# Editing a minibinder against a hemerythrin domain-containing protein from Pseudobdellovibrionaceae

Target sequence: MKYTNVLIEDHEALRKLMKQVKSARLAPAKKEKALKLFFDLLDSHTEAEEMSLYKIRKENEWLRPDILEGLQEHRIAEELMAKIKRTKKRDLREAKIKVLCDYVKHHLDEEEEKLFPHFEKTISATQSKKLQKMYLAIREKTQKHQTEISHGAL

Starting binder: MSKRLKRQFRVLLEFFVDMVKELAEAYLNSGGEEFEKLFEEYSEMFSSMFDAFLDRAREEDEEEEEERQ

A model of the two together, with the target as the first chain:
């Protein structure tokens, strides 16, 4: 499976969670569970992407502008997540969640429409396989840590 | 150090441990030539991941200094 297809699969999982989080029909407890899963997946995905795909910005001038933009978008998403975690008023919190979801959707769409096709045209299969291995290893280890916290590692 | 930096450092350490285990298996099963090839690959990967960790740490240090000014 191509590295970009692995990334797109994670993007589809994020889109599914964002749909649940924004659902008018889902019970509040299920929406909070979906939000936790969304935050965890977004954290592990962006961390792994920054330590794999985004490292290419140092060696590839054609990919560099899009990757730099993606880095800033990751930072903004991190800030929004932190603000949501600190927000207690339900209506304000839901507004922030909607803004985050819209922002993340735009980011994922931009990567799939621009960055990933450009990556596939310019990066060799050998390098792509190495980056995929790095991505999967980092994401998996981050997710293991997130699970340990959830199981009462207080 | 931020919660994200602490997690990244832990992830780096876990990757290193797994790398050592895989290198040991490669030597025992295939000998020193396979070990050397895999060692070069894993060293490059680890160095890249460590550089990313350092990049993030510098970014956070710069943000903290800006907040003080």
């Amino acid at each position: 499976m191509k590295y970009t297809n692995v990334l797109i699969e994670d993007h589809e999982a994020l889109r599914k969670l964002m749909k649940q989080v924004k659902s008018a029909r889902l019970a509040p407890a299920k929406k909070e569970k979906a939000l936790k899963l969304f935050f965890d997946l977004l954290d592990s995905h962006t961390e792994a992407e920054e330590m794999s795909l985004y490292k290419i910005r140092k060696e590839n001038e054609w990919l560099r502008p899009d990757i730099l933009e993606g880095l800033q978008e990751h930072r903004i998403a991190e800030e929004l997540m932190a603000k949501i975690k600190r927000t207690k008023k339900r209506d304000l919190r839901e507004a922030k969640i909607k803004v985050l979801c819209d922002y993340v959707k735009h980011h994922l769409d931009e990567e799939e429409e621009k960055l990933f096709p450009h990556f596939e045209k310019t990066i060799s299969a050998t390098q792509s396989k190495k980056l995929q291995k790095m991505y999967l290893a980092i994401r998996e280890k981050t997710q293991k840590h997130q699970t340990e916290i959830s199981h009462g590692a207080l | 150090m931020s919660k994200r930096l602490k997690r990244q450092f832990r992830v780096l350490l876990e990757f290193f441990v797994d790398m050592v285990k895989e290198l040991a298996e490669a030597y025992l099963n295939s000998g020193g030539e396979e070990f050397e090839k895999l060692f070069e690959e894993y060293s490059e990967m680890f160095s890249s991941m460590f550089d990313a960790f350092l990049d993030r740490a510098r970014e956070e240090d710069e943000e903290e200094e800006e907040e003080r000014q």

All structures and binding changes here are computational predictions, not measurements.

## Step 1: Q8M/E14D

Both replacements lay in the binder's first helix, where Q8 rested against the target's E47 and E14 against its K141. Q8M/E14D was expected to improve binding, and the pair was kept.

M8 stayed on E47 and also reached the target's M51, a natural partner for a flexible nonpolar side chain. The shorter D14 remained beside K141 and gained a hydrogen bond to the target's H145. Elsewhere, binder R56 formed a salt bridge with target E50. Either replacement could have supplied the benefit.

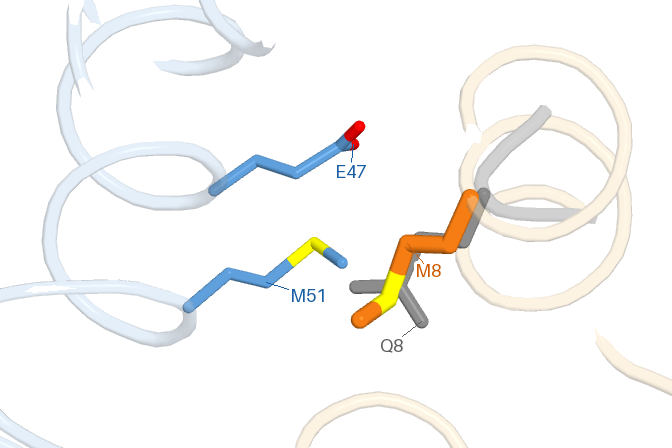
Q8M beside target E47 and M51, with the old side chain gray, the new one orange and the target's residues blue. The close-ups each come from a single predicted structure, whose polar contacts are dashed; the discussion ignores those that don't recur across predictions.

## Step 2: R10Y/F15H/E41A/M45Q

In the first helix, R10 lay against the target's H145, and F15 against A137 and K141. In the second, E41 formed a salt bridge with target K133, while M45 touched K133 and M134. Carrying these replacements, the binder had a weaker predicted interaction than the best design so far, and they were dropped.

Y10 still met H145, but H15 lost A137, Q45 lost K133, and A41 made no lasting contact. Binder M49 also left M134. Removing a charge pair and making nonpolar contacts polar could both have contributed.

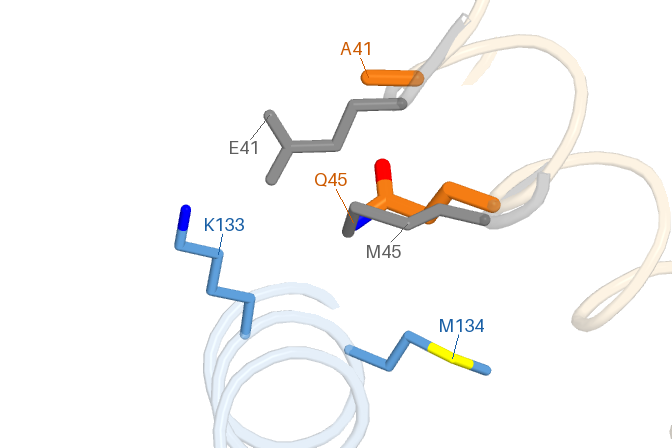
M45Q and E41A near target K133 and M134.

## Step 3: S48D

S48, in the binder's second helix, sat against the target's M134. For the S48D variant, predicted affinity improved, and it became the best design so far.

D48 formed salt bridges with the target's K55 and K130. Placing a negative charge within reach of these lysines probably explained the gain. Farther along the helix, binder E59 came against target R75, while E63 lost its salt bridge to that arginine.

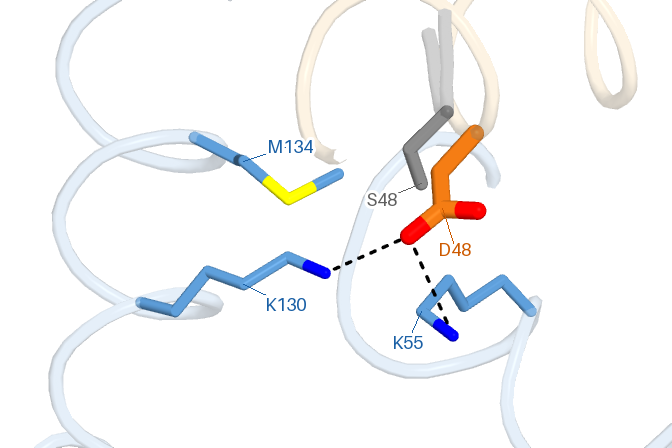
S48D among target K55, K130 and M134.

## Step 4: R10L/E44S

The binder's R10 leaned on target H145, and its E44, in the second helix, made a salt bridge with K130. With R10L/E44S introduced, modelled binding strengthened, so both were carried forward.

L10 kept the H145 contact, and S44 hydrogen-bonded to K130. Since D48 already paired with that lysine, a neighboring acid may have been redundant, although the contacts did not reveal which replacement helped.

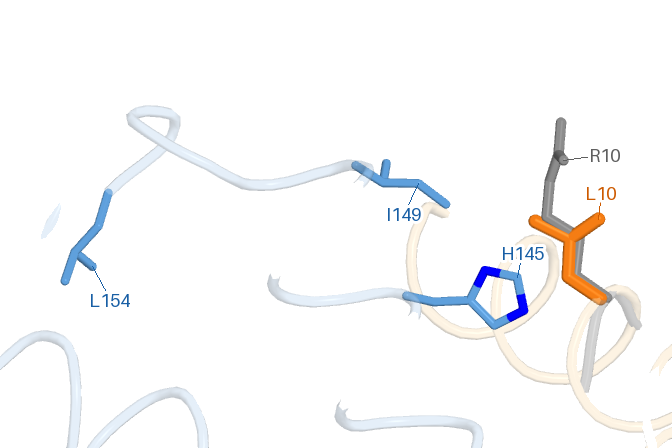
R10L near target H145, I149 and L154.

## Step 5: K37E

K37, in the binder's second helix, had no consistent contact with the target. Reversing its charge gave a binder predicted to hold about as tightly as the best design so far, which stayed unchanged.

E37 found no partner either, so the charge here probably mattered little.

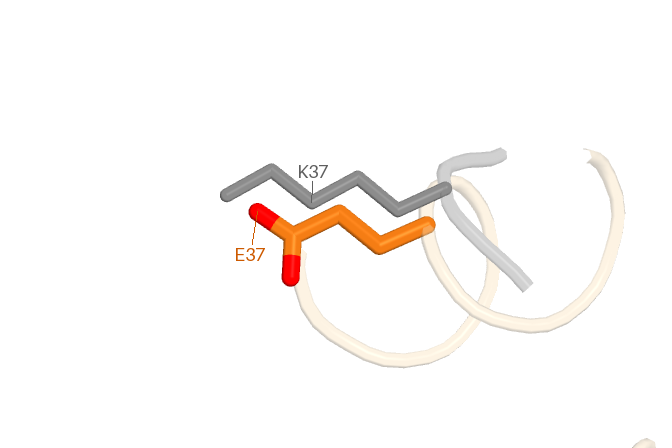
K37E, with no target residue close enough to draw.

## Step 6: E59K

The binder's E59, late in the second helix, formed a salt bridge with target R75. E59K was expected to leave binding about as it was, and was not kept.

K59 sat near the like-charged target R57, and binder D55 lost its bridge to K58. However, binder D51, A52 and D55 all settled against the target's Y54, which may have offset those costs.

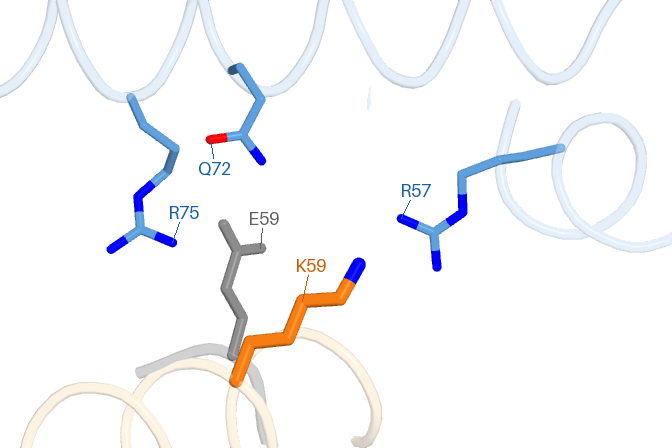
E59K near target R57, Q72 and R75.

## Step 7: D18Y/M49L

D18, in the first helix, paired with the target's K141, and M49, in the second, nestled against M134 and I138. Carrying D18Y/M49L, the binder formed a far weaker predicted interaction, and the pair was discarded.

Y18 only grazed K141, whereas L49 retained its nonpolar neighbors and added target M51. The lost salt bridge was the more visible suspect, but branched leucine might also have fitted less well than methionine.

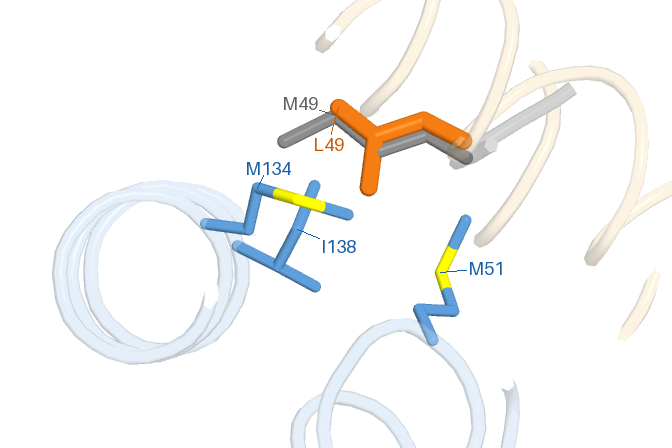
M49L against target M51, M134 and I138.

## Step 8: R7A/L10V/A52L/R56T

In the first helix, R7 bridged to the target's D43 and E47 and touched T142 and H145, with L10 also on H145. In the second, A52 met target M51, while R56 bridged to E50 and E78 despite lying against the like-charged R75. For this variant, computed affinity fell sharply, and nothing was kept.

No reliable bound arrangement emerged, so new contacts could not be read. Losing the arginines' salt bridges or crowding position 52 were both plausible causes.

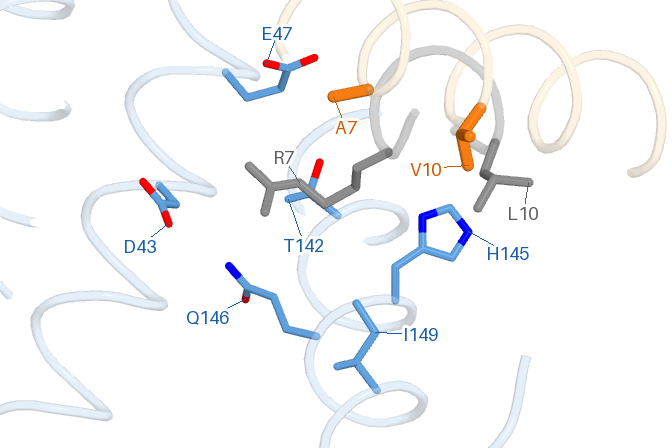
R7A and L10V near target D43, E47, T142, H145, Q146 and I149.

## Step 9: D14H/R56M

The binder's D14 touched target K141 and hydrogen-bonded to H145, while R56 paired with E50 and E78. When D14H/R56M was introduced, predicted binding weakened, and the best design so far stood.

H14 had no stable contact, and M56 merely rested on E50. Binder R4 lost its bridge to E47 and moved against R75 and E78, while R7 left T142 and L10 left H145. Both replacements removed polar interactions, so either could have loosened the fit.

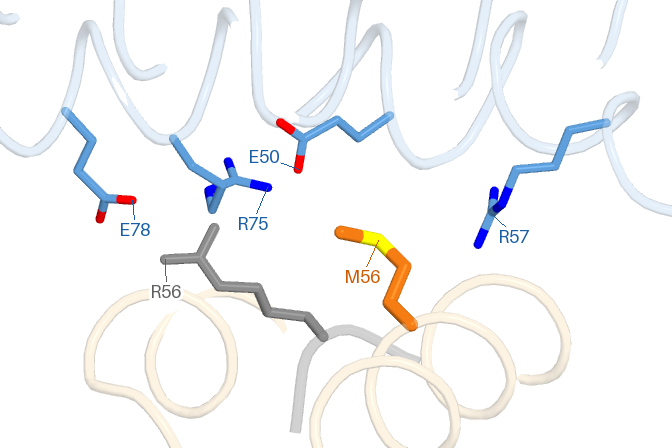
R56M near target E50, R57, R75 and E78.

## Step 10: M8Y/D18Q

In the first helix, M8 lay across the target's E47 and M51, and D18 paired with K141. The resulting binder was predicted to be much looser than the best design so far, and was set aside.

Y8 kept both neighbors and added hydrogen bonds involving E47 and E50, but Q18 hardly reached K141. Binder R4 lost its E47 bridge, and F15 lost A137. The new hydrogen bonds apparently could not make up for the missing charge pair, the ring's bulk, or both.

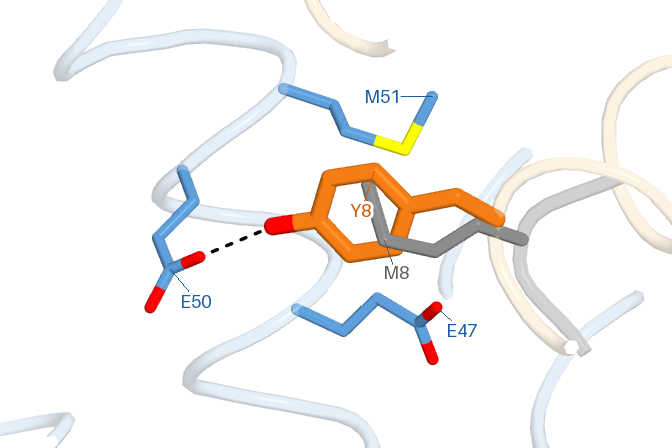
M8Y beside target E47, E50 and M51.

## Step 11: L10N

The binder's L10 rested on target H145. L10N was expected to leave binding roughly unchanged, so leucine stayed.

N10 made the same contact. That a polar residue of similar size served equally well suggested that this position did not need a hydrophobic side chain.

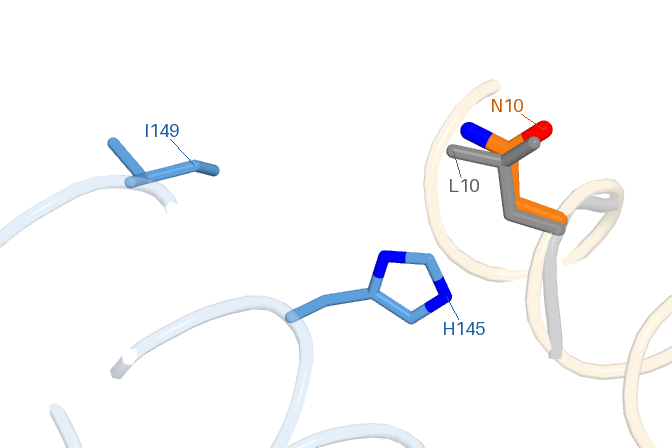
L10N near target H145 and I149.

## Step 12: F15D/D55N

F15, in the first helix, covered the target's A137 and K141, and D55, in the second, bridged to R57 and K58. Carrying F15D/D55N, the binder had a much weaker predicted interaction, and neither replacement was kept.

The complex could not be modelled with confidence. Aspartate could not have offered the ring's broad nonpolar surface, and asparagine lacked the charge for salt bridges, so either may have been responsible.

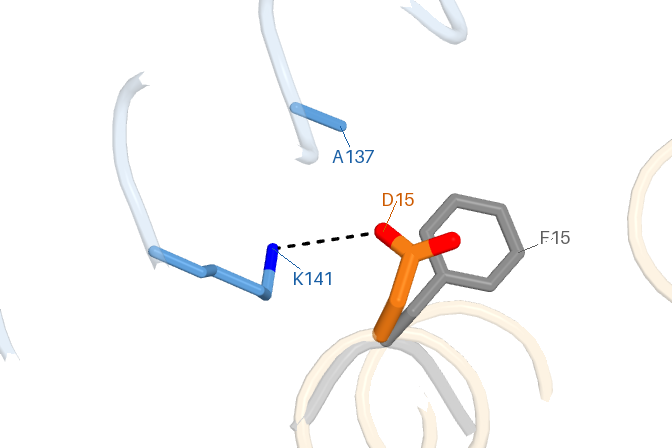
F15D beside target A137 and K141.

## Step 13: R7Y/D48S

The binder's R7 paired with target D43 and E47, and its D48 with K55 and K130. For the R7Y/D48S variant, predicted affinity declined steeply, and the pair was rejected.

Y7 lay along the target's T142, H145, Q146 and I149, and S48 touched K55 and M134, but their salt bridges were gone. Binder K3 picked up D43, while R4 lost its E47 bridge and F15 lost A137. Undoing step 3 probably explained part of the decline, leaving the share due to R7Y uncertain.

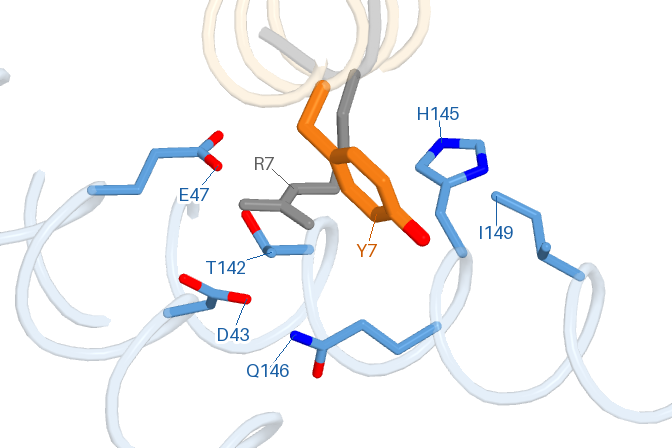
R7Y among target D43, E47, T142, H145, Q146 and I149.

## Step 14: D18L

Here the binder's D18, the salt-bridge partner of target K141, was replaced alone. With leucine introduced, modelled binding weakened, and aspartate was retained.

L18 made only glancing contact with K141, like tyrosine and glutamine before it. This isolated replacement suggested that the negative charge mattered, and that its loss contributed in steps 7 and 10.

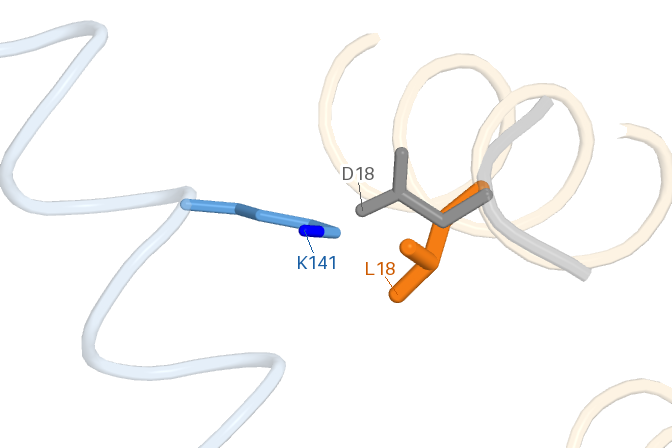
D18L near target K141.

## Step 15: R4A/L38K/D61R/E63R

R4, early in the first helix, bridged to the target's D43, E47, E50 and E78 and hydrogen-bonded to T46. In the second helix, L38 and D61 had no regular target contact, and E63 only brushed R75. The variant was predicted to bind more tightly than the best design so far, and all four replacements were kept.

A4 retained only a contact with E47, and binder R7 left T142. K38 and R61 found no partners, and R63 scarcely met R75. The contacts did not explain the gain, but R4's salt bridges were evidently dispensable in this combination.

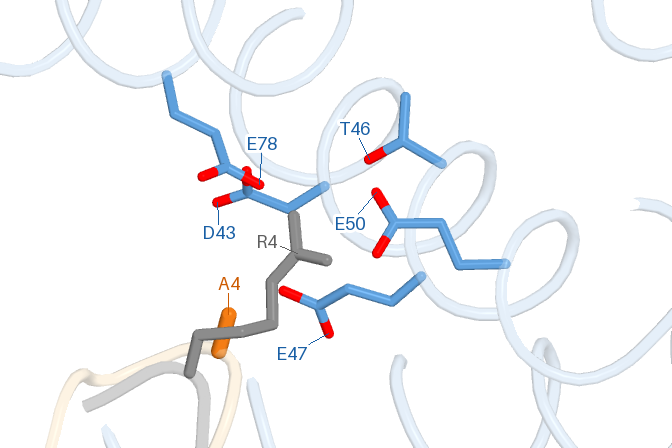
R4A near target D43, T46, E47, E50 and E78.

## Step 16: Y42L

Y42, in the binder's second helix, made no persistent target contact. Y42L was expected to leave binding about the same, and was not adopted.

L42 also stayed clear of the target, which probably explained the indifference.

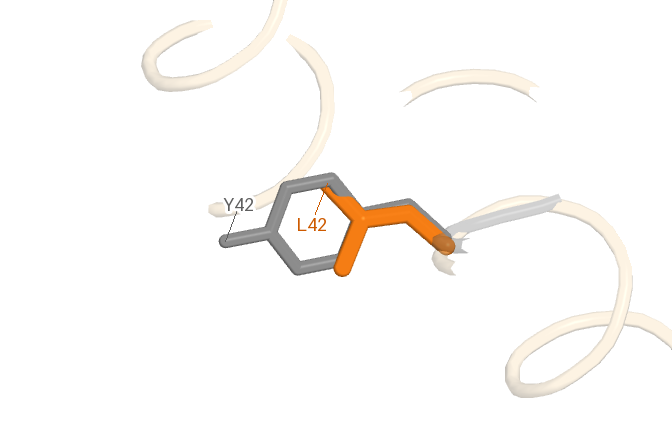
Y42L, with no target residue near enough to show.

## The best design

The best design overall came from step 15 and carried R4A/Q8M/R10L/E14D/L38K/E44S/S48D/D61R/E63R. Its interface was modelled with confidence, and its predicted binding was far stronger than that of the start.

Final binder: MSKALKRMFLVLLDFFVDMVKELAEAYLNSGGEEFEKKFEEYSSMFSDMFDAFLDRAREEREREEEERQ

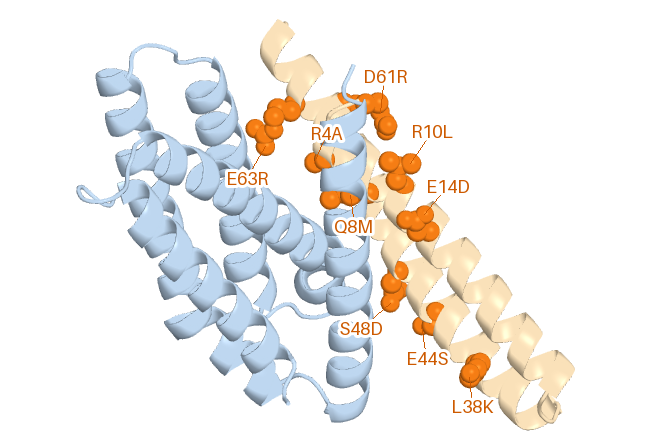
The final complex, with the target pale blue, the binder pale orange and the side chains that differ from the start as orange spheres.

## What this target wants from a binder

The predictions favored acidic side chains facing the target's lysines. The clearest cases, each tested alone, were binder D48 toward K55 and K130, and D18 toward K141. Designs that removed either acid had weaker predicted binding.

Other preferences rested on combined replacements and were less certain. The favored design placed binder R7 against target D43 and E47, R56 against E50 and E78, E41 against K133, and D55 against R57 and K58, with D14 hydrogen-bonding to H145 and S44 to K130. Its nonpolar contacts came from binder M8, V11, F15, M45, M49 and A52, which together covered target M51, M134, A137 and I138.

The predictions argued against neutralizing those charged positions or making F15 and M45 polar, even when some contact survived. Yet not every salt bridge was needed: R4 and E44 were replaced in designs with better predicted binding, and E59 tolerated a charge reversal. Position 10 accepted leucine or asparagine, and the replacements at 37 and 42, away from the interface, made little predicted difference.